Engineer: The target is an I/LWEQ domain-containing protein from Gongylonema pulchrum.

Target sequence: MLVACKVKSDLDSRAMQRLQSAGHAVKTATEHLVHAARSAIHEDERTFIISQRMVSGIAQVMDAQEQVLRKERELIEARGKLAALNKARYERGISPSADR

Starting minibinder: MTEEEIKKLIKIQPKIIKDVKDFLEEAKEDGVLNPKLKKFLKNLLKALKKEKEVKENLKDIYPSLKIQIELIEAFIKIIEEVLK

Here is the predicted structure of the unmutated complex.
């Protein structure tokens, strides 16, 4: 049980790190678009404005998705802790109805 | 963060994606997507495809990723259409 819980937690951490790296790469690519538009200083102002608005929208969606996932991880971890607590109380002979 | 705040973050994303679509289509119609910007759009497309792939691998653990993948796919399709 303890070894299996640690292995699952380590796999989740590595997968979460890969997701954070991919999200960072998206944010970096959007920032490079802004710099590319700005460095093309001889382009008309409309090119820069459209590029900046597009990048802002993508960044907002990626940030929203990161926040939702972070909260989901917190809820899953809290449910696991509650389940472990309830299991420990049951093994001490405490009535299951008291766990409700 | 409350459940209502989470629902709001999910609900706003399609509206933002539609705005991005409109901006990109306008840029394509106006001829302002020069080759340098298209190169950076291709790099962004690769990063978004990787983001989708990693989320696909995790969706059974984190159910919220199923909706997030659909929204990322919407971005991917918009950018691919503009780059045609």
């Amino acid at each position: 049980m303890l070894v299996a819980c640690k292995v699952k937690s380590d796999l989740d951490s590595r997968a979460m790190q890969r997701l954070q790296s991919a999200g960072h790469a998206v944010k970096t690519a959007t920032e490079h678009l802004v710099h590319a538009a700005r460095s093309a200083i001889h382009e008309d102002e409309r090119t820069f404005i459209i590029s900046q608005r597009m990048v802002s929208g993508i960044a907002q969606v990626m940030d929203a998705q990161e926040q939702v996932l972070r909260k989901e991880r917190e809820l899953i971890e809290a449910r696991g802790k509650l389940a472990a607590l309830n299991k420990a109380r049951y093994e001490r002979g405490i009535s299951p109805s008291a766990d409700r | 963060m409350t459940e209502e705040e989470i629902k709001k973050l999910i609900k706003i994303q399609p509206k933002i994606i539609k705005d991005v679509k409109d901006f990109l289509e306008e840029a394509k119609e106006d001829g302002v997507l020069n080759p340098k910007l298209k190169k950076f759009l291709k790099n962004l497309l690769k990063a978004l495809k990787k983001e989708k792939e990693v989320k696909e691998n995790l969706k059974d653990i984190y159910p919220s990723l199923k909706i997030q993948i659909e929204l990322i796919e919407a971005f991917i399709k918009i950018i691919e259409e503009v780059l045609k």

Analyst: All structures and outcomes here are computed predictions, and none has been tested experimentally.

Engineer: The first trial puts F23E/K55R/Y62N into the binder. How does it fare?

Analyst: It scores far below the starting design, which remains the parent. Originally, F23 lies against target R53, K55 hydrogen-bonds to target Q65, and loop residue Y62 spreads across target M16, L69, E72, R73 and I76. The variant has no reliable placement. Losing two aromatic rings plausibly removes much buried surface, but the three effects cannot be separated.

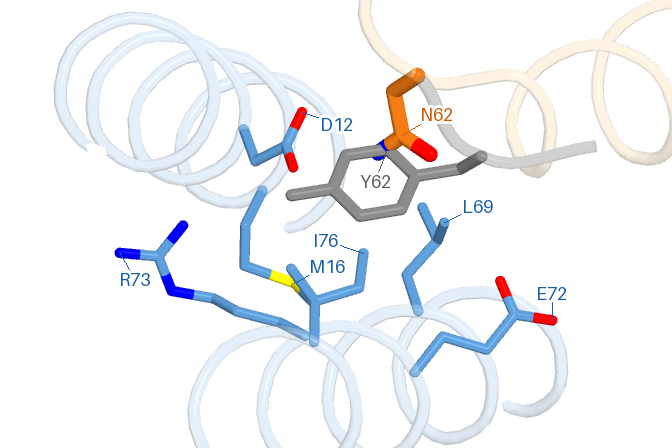
Y62N near target M16, L69, E72, R73 and I76, with the old side chain gray, the new one orange and target residues blue. In every panel, a dashed line is a polar contact in that particular model; some don't hold up in repeat predictions, and the text doesn't count them.

Engineer: What about N57D/L58I/S64T?

Analyst: This is a better predicted binder and becomes the parent. In helix 2, D57 forms a salt bridge with target R18 that neutral asparagine could not, while I58 keeps target A15 but leaves L19. In the following loop, T64 retains the backbone hydrogen bond to target E72 and trades another hydrogen bond for contact with target V68 and L69. Both the charge pair and threonine's extra methyl could help.

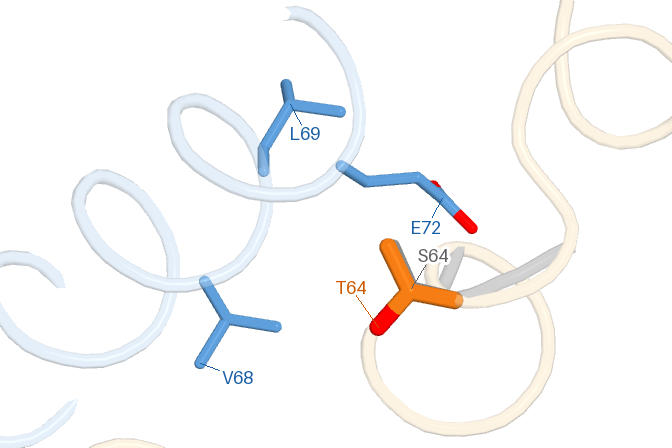
S64T beside target V68, L69 and E72.

Engineer: With those carried forward, what does V32I/I58A do?

Analyst: It scores level with the parent, so neither substitution is kept. Loop residue 32 exchanges a backbone hydrogen bond to target T47 for packing against T47 and I50. Binder residue 58 shifts from target A15 to L19. Both positions seem to tolerate a change in nonpolar size, unless their effects cancel.

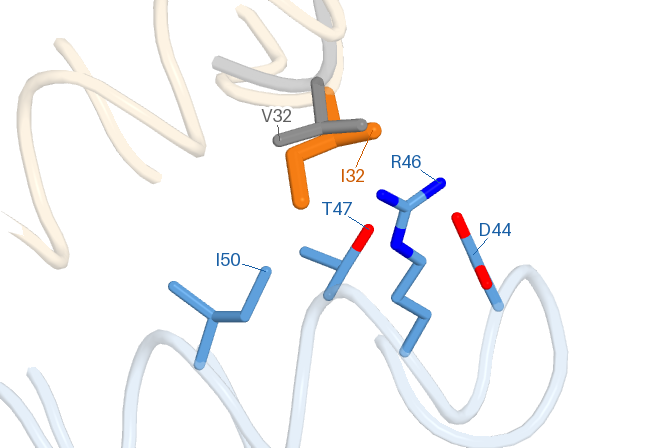
V32I with target D44, R46, T47 and I50.

Engineer: And A27S/L44A?

Analyst: The calculation strongly disfavors it. In the parent, A27 on helix 1 meets target I50, and L44 on helix 2 covers target A29 and T30. The variant's binding mode is uncertain. Serine brings a hydroxyl to a nonpolar contact and alanine cannot fill leucine's space, so either might be responsible.

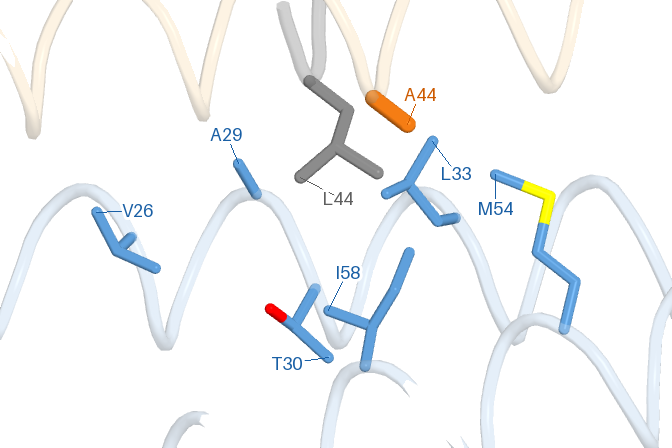
L44A among target V26, A29, T30, L33, M54 and I58.

Engineer: How does Q13S/L48A compare?

Analyst: It is a much poorer predicted binder, with no dependable docking. The parent's Q13 lies along target V61 and A64 and hydrogen-bonds to target Q65, while its L48 touches target V26. Both replacements are shorter and probably cannot span those gaps.

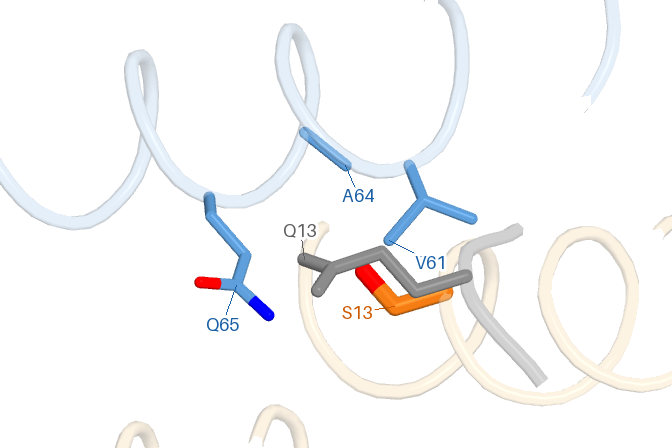
Q13S next to target V61, A64 and Q65.

Engineer: What happens with M1F/I10F/T64S?

Analyst: That scores below the parent. The binder's first residue moves from target Q67 to K71, and F10 touches target V68 just as isoleucine did. S64 regains a hydrogen bond to target E72 but gives up V68 and L69, and binder L65 also loses target L69. That fits a useful role for threonine's methyl, though the phenylalanines may share the cost.

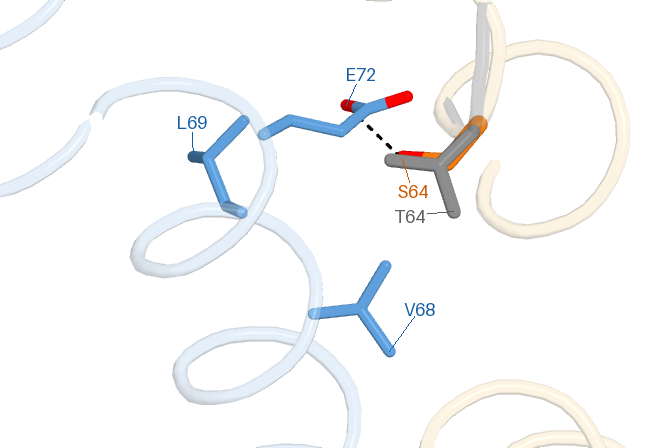
T64S alongside target V68, L69 and E72.

Engineer: Suppose we take A27D/T64V.

Analyst: It falls far below the parent, and the complex is too uncertain to read. Aspartate would put a charge where binder A27 meets hydrophobic target I50. Valine keeps threonine's shape near target V68, L69 and E72 but lacks its hydroxyl. I suspect the charge, without evidence that isolates it.

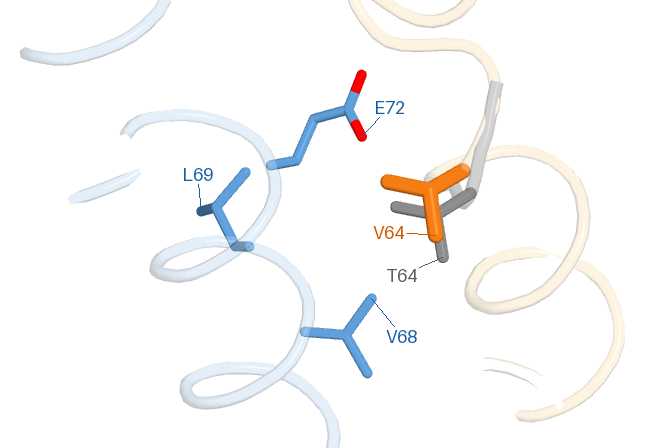
T64V shown with target V68, L69 and E72.

Engineer: What comes of I16G/E51N/T64S?

Analyst: It is heavily disfavored by the calculation and finds no convincing position. The parent's I16 covers target G57, Q60 and V61, and glycine removes that side chain while tending to loosen helices. Its E51 reaches target A22 and M62 and hydrogen-bonds to the backbone of target G23, a reach asparagine may lack. S64 was present in the starting design, so it is unlikely to explain the whole drop.

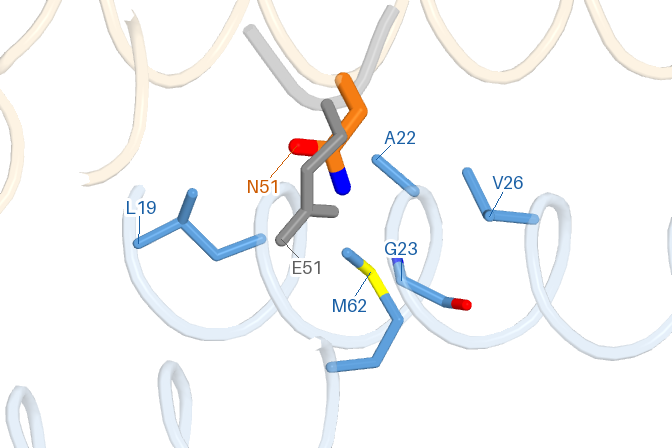
E51N amid target L19, A22, G23, V26 and M62.

Engineer: How about E26K/P63L?

Analyst: The pair gives a poorer predicted binder. Reversing the charge at binder position 26 removes a salt bridge with target R46, and lysine finds no lasting partner. L63 gains a backbone hydrogen bond to target E72, which proline only grazed. The lost charge pair is a plausible cause, although removing proline could also relax the loop.

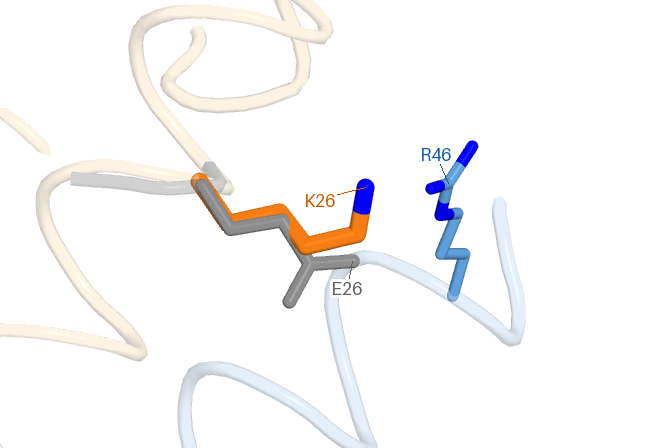
E26K near target R46.

Engineer: Where does E51D/L71A land?

Analyst: Far below the parent. D51 touches target A22 and V26 but loses M62 and the hydrogen bond to target G23. On helix 3, residue 71 only brushes target Q65 before and after. Aspartate may be too short, or alanine may weaken the binder's own packing.

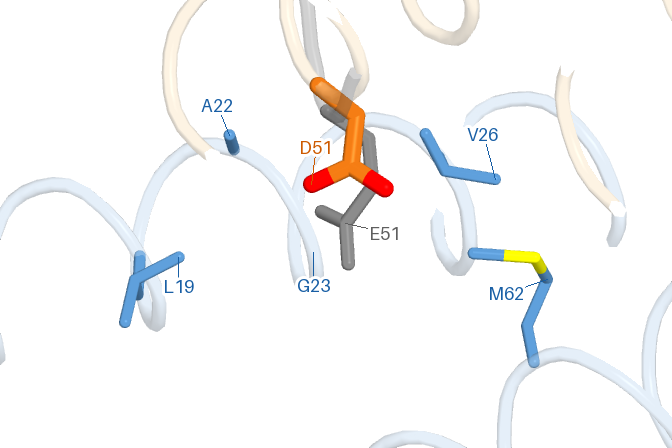
E51D with target L19, A22, G23, V26 and M62.

Engineer: And E51V/Q68S?

Analyst: The calculation disfavors this one. V51 also settles against target A22 and V26, without the G23 and M62 contacts. Binder Q68 had hydrogen-bonded with target Q65, whereas serine makes no consistent contact. Asparagine, aspartate and valine are all shorter than glutamate, which suggests length matters at 51, though each came with other substitutions.

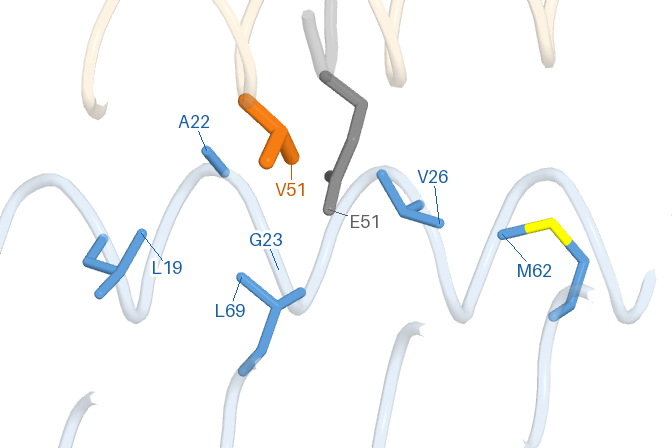
E51V surrounded by target L19, A22, G23, V26, M62 and L69.

Engineer: What does L37V/L48S give?

Analyst: A much poorer predicted binder. Residue 37 moves from target T47 to A36 and A37, and S48 scarcely reaches target V26, which leucine contacted. The start of helix 1 also loses target Q67 and K71, suggesting that the binder has shifted. As with L48A, shrinking position 48 may leave a hydrophobic gap.

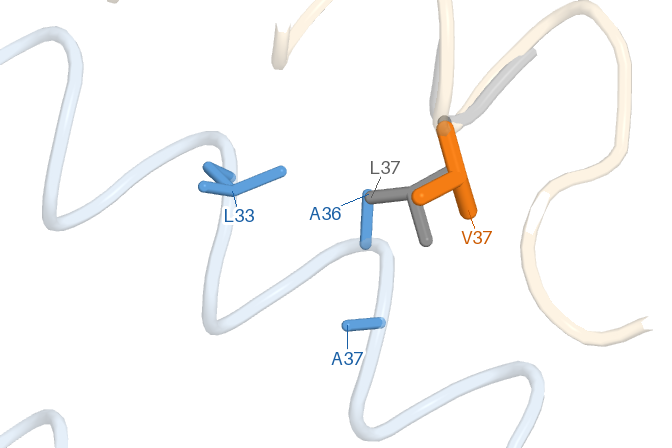
L37V near target L33, A36 and A37, with the old binder laid onto the new pose.

Engineer: What about L71Y/I72P, in helix 3?

Analyst: It scores far below the parent. Y71 goes beyond leucine's faint contact, lying against target V61 and Q65 and hydrogen-bonding to the V61 backbone. But P72 loses isoleucine's contact with target Q65, as does binder Q13 its hydrogen bond there. Proline cannot donate a helical backbone hydrogen bond, so distortion may outweigh whatever tyrosine adds.

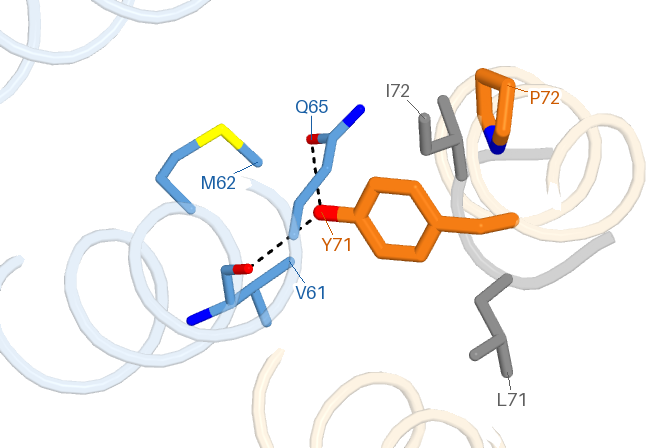
L71Y and I72P beside target V61, M62 and Q65.

Engineer: And I16M/D30E, in helix 1?

Analyst: It scores far above the parent and replaces it. M16 keeps target Q60 and V61 while leaving G57. E30 preserves the salt bridge with target R46, and its longer chain also reaches target I50. Further away, binder E3 and E5 gain salt bridges with target R79 and K71, although some nearby packing is lost. Flexible, unbranched methionine and the longer acid may let the helix seat better.

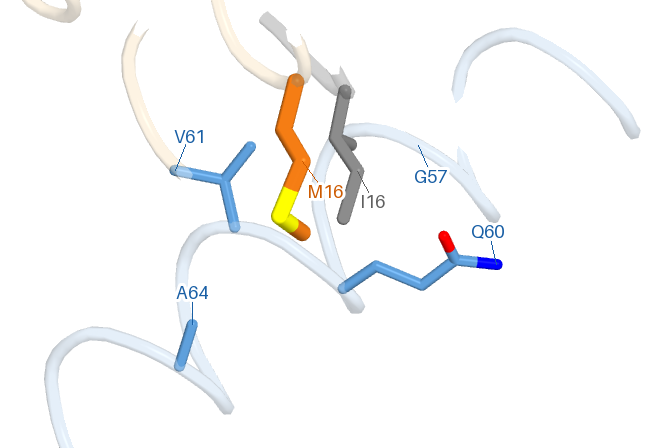
I16M facing target G57, Q60, V61 and A64.

Engineer: From that parent, how does E30G/F75M do?

Analyst: The calculation rates them about equally, so the parent stays. G30 loses both target R46 and I50, while M75 covers target I58, V61 and M62 as phenylalanine did. The contacts at 30 therefore look dispensable, unless M75 compensates. That hints that M16 mattered in the preceding gain, without proving it.

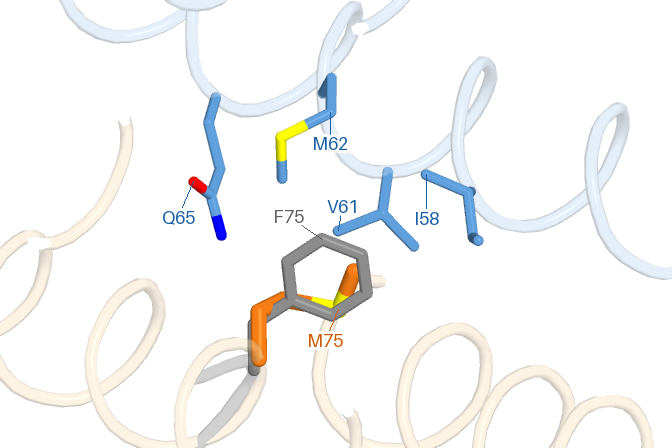
F75M against target I58, V61, M62 and Q65.

Engineer: What is the effect of I10T/I17H?

Analyst: It is neither a better nor a poorer predicted binder, and is not kept. T10 only skims target V68, where isoleucine packed, and H17 maintains the contact with target V61. Binder Q13 loses its hydrogen bond to target Q65 with no evident net cost. These two positions seem to accept some polarity.

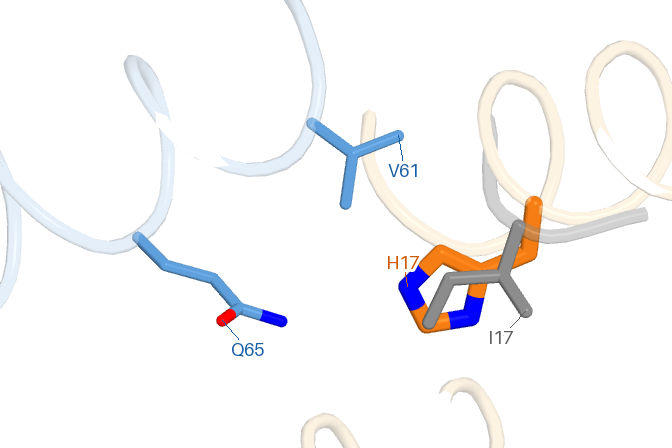
I17H close to target V61 and Q65.

Engineer: How does L24N/L37R turn out?

Analyst: It is strongly disfavored, and no trustworthy arrangement emerges. The parent's L24 rests on target M54, and its L37 on target A36 and A37. Those nonpolar surfaces offer little to an amide or a bulky positive group, so either substitution could be costly.

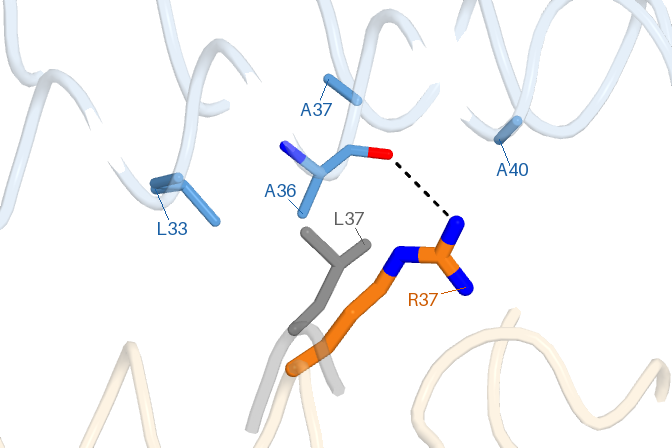
L37R by target L33, A36, A37 and A40.

Engineer: And E26W/L44M/A47G?

Analyst: This scores far below the parent, with its placement unresolved. Binder E26 now pairs with target R53 and touches I50, and tryptophan cannot keep that salt bridge. Binder L44 meets target A29, and binder A47 meets target A25 and V26. Methionine alters that fit, while glycine removes a methyl and may destabilize helix 2. The blame cannot be divided.

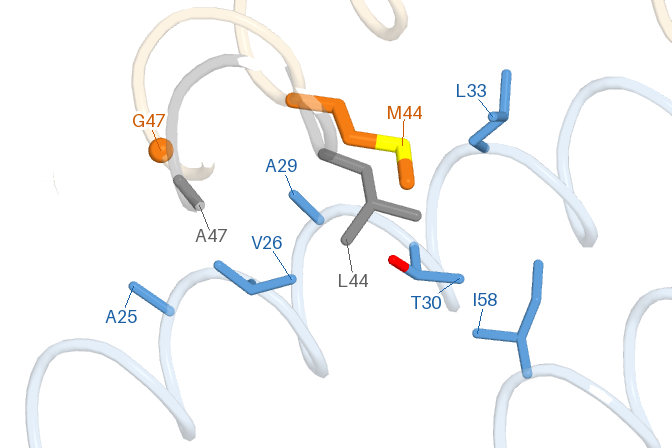
L44M and A47G with target A25, V26, A29, T30, L33 and I58.

Engineer: Which design is best overall?

Analyst: The one carrying I16M/D30E/N57D/L58I/S64T. It is a far better predicted binder than the start, with a confidently modelled interface.

Final sequence: MTEEEIKKLIKIQPKMIKDVKDFLEEAKEEGVLNPKLKKFLKNLLKALKKEKEVKEDIKDIYPTLKIQIELIEAFIKIIEEVLK

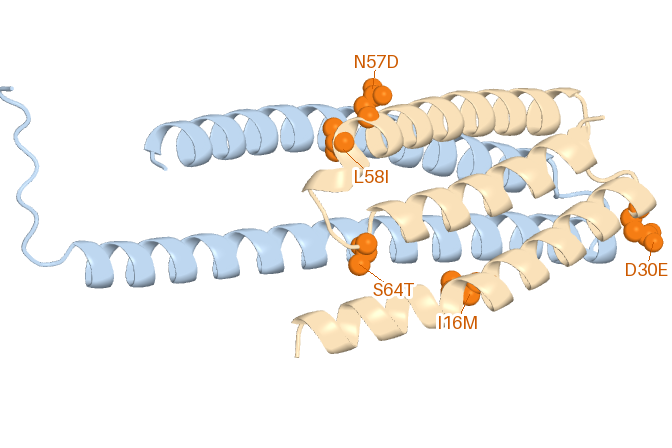
The final complex, with the target pale blue, the binder pale orange and side chains that differ from the start as orange spheres.

Engineer: So what does this target want from a binder?

Analyst: The predictions favor a broad nonpolar face with polar partners around it, though grouped substitutions make each preference an inference. On binder helix 1, that means methionine at 16 against target Q60 and V61, F23 and L24 over target M54, and glutamine at 13 reaching target Q65. On helix 2, leucines at 37, 44 and 48, with F40 and a small A47, cover the target from V26 to A37. Glutamate is preferred at 51, perhaps for its length, since its hydrogen bond to target G23 is absent from the final model.

The following loop suits an aromatic residue at 62 and threonine at 64, near target L69 and E72. On helix 3, either phenylalanine or methionine at 75 covers target I58, V61 and M62. Acids at binder 26 and 57 complement target R53 and R18, while positions 10, 17, 30, 32 and 58 appear more forgiving.

The calculations argue against shrinking the central leucines, putting polar or charged groups at 24, 27 or 37, removing the acid at 26, and introducing proline or glycine within the contacting stretches of helix, with glycine at 30 a tolerated exception.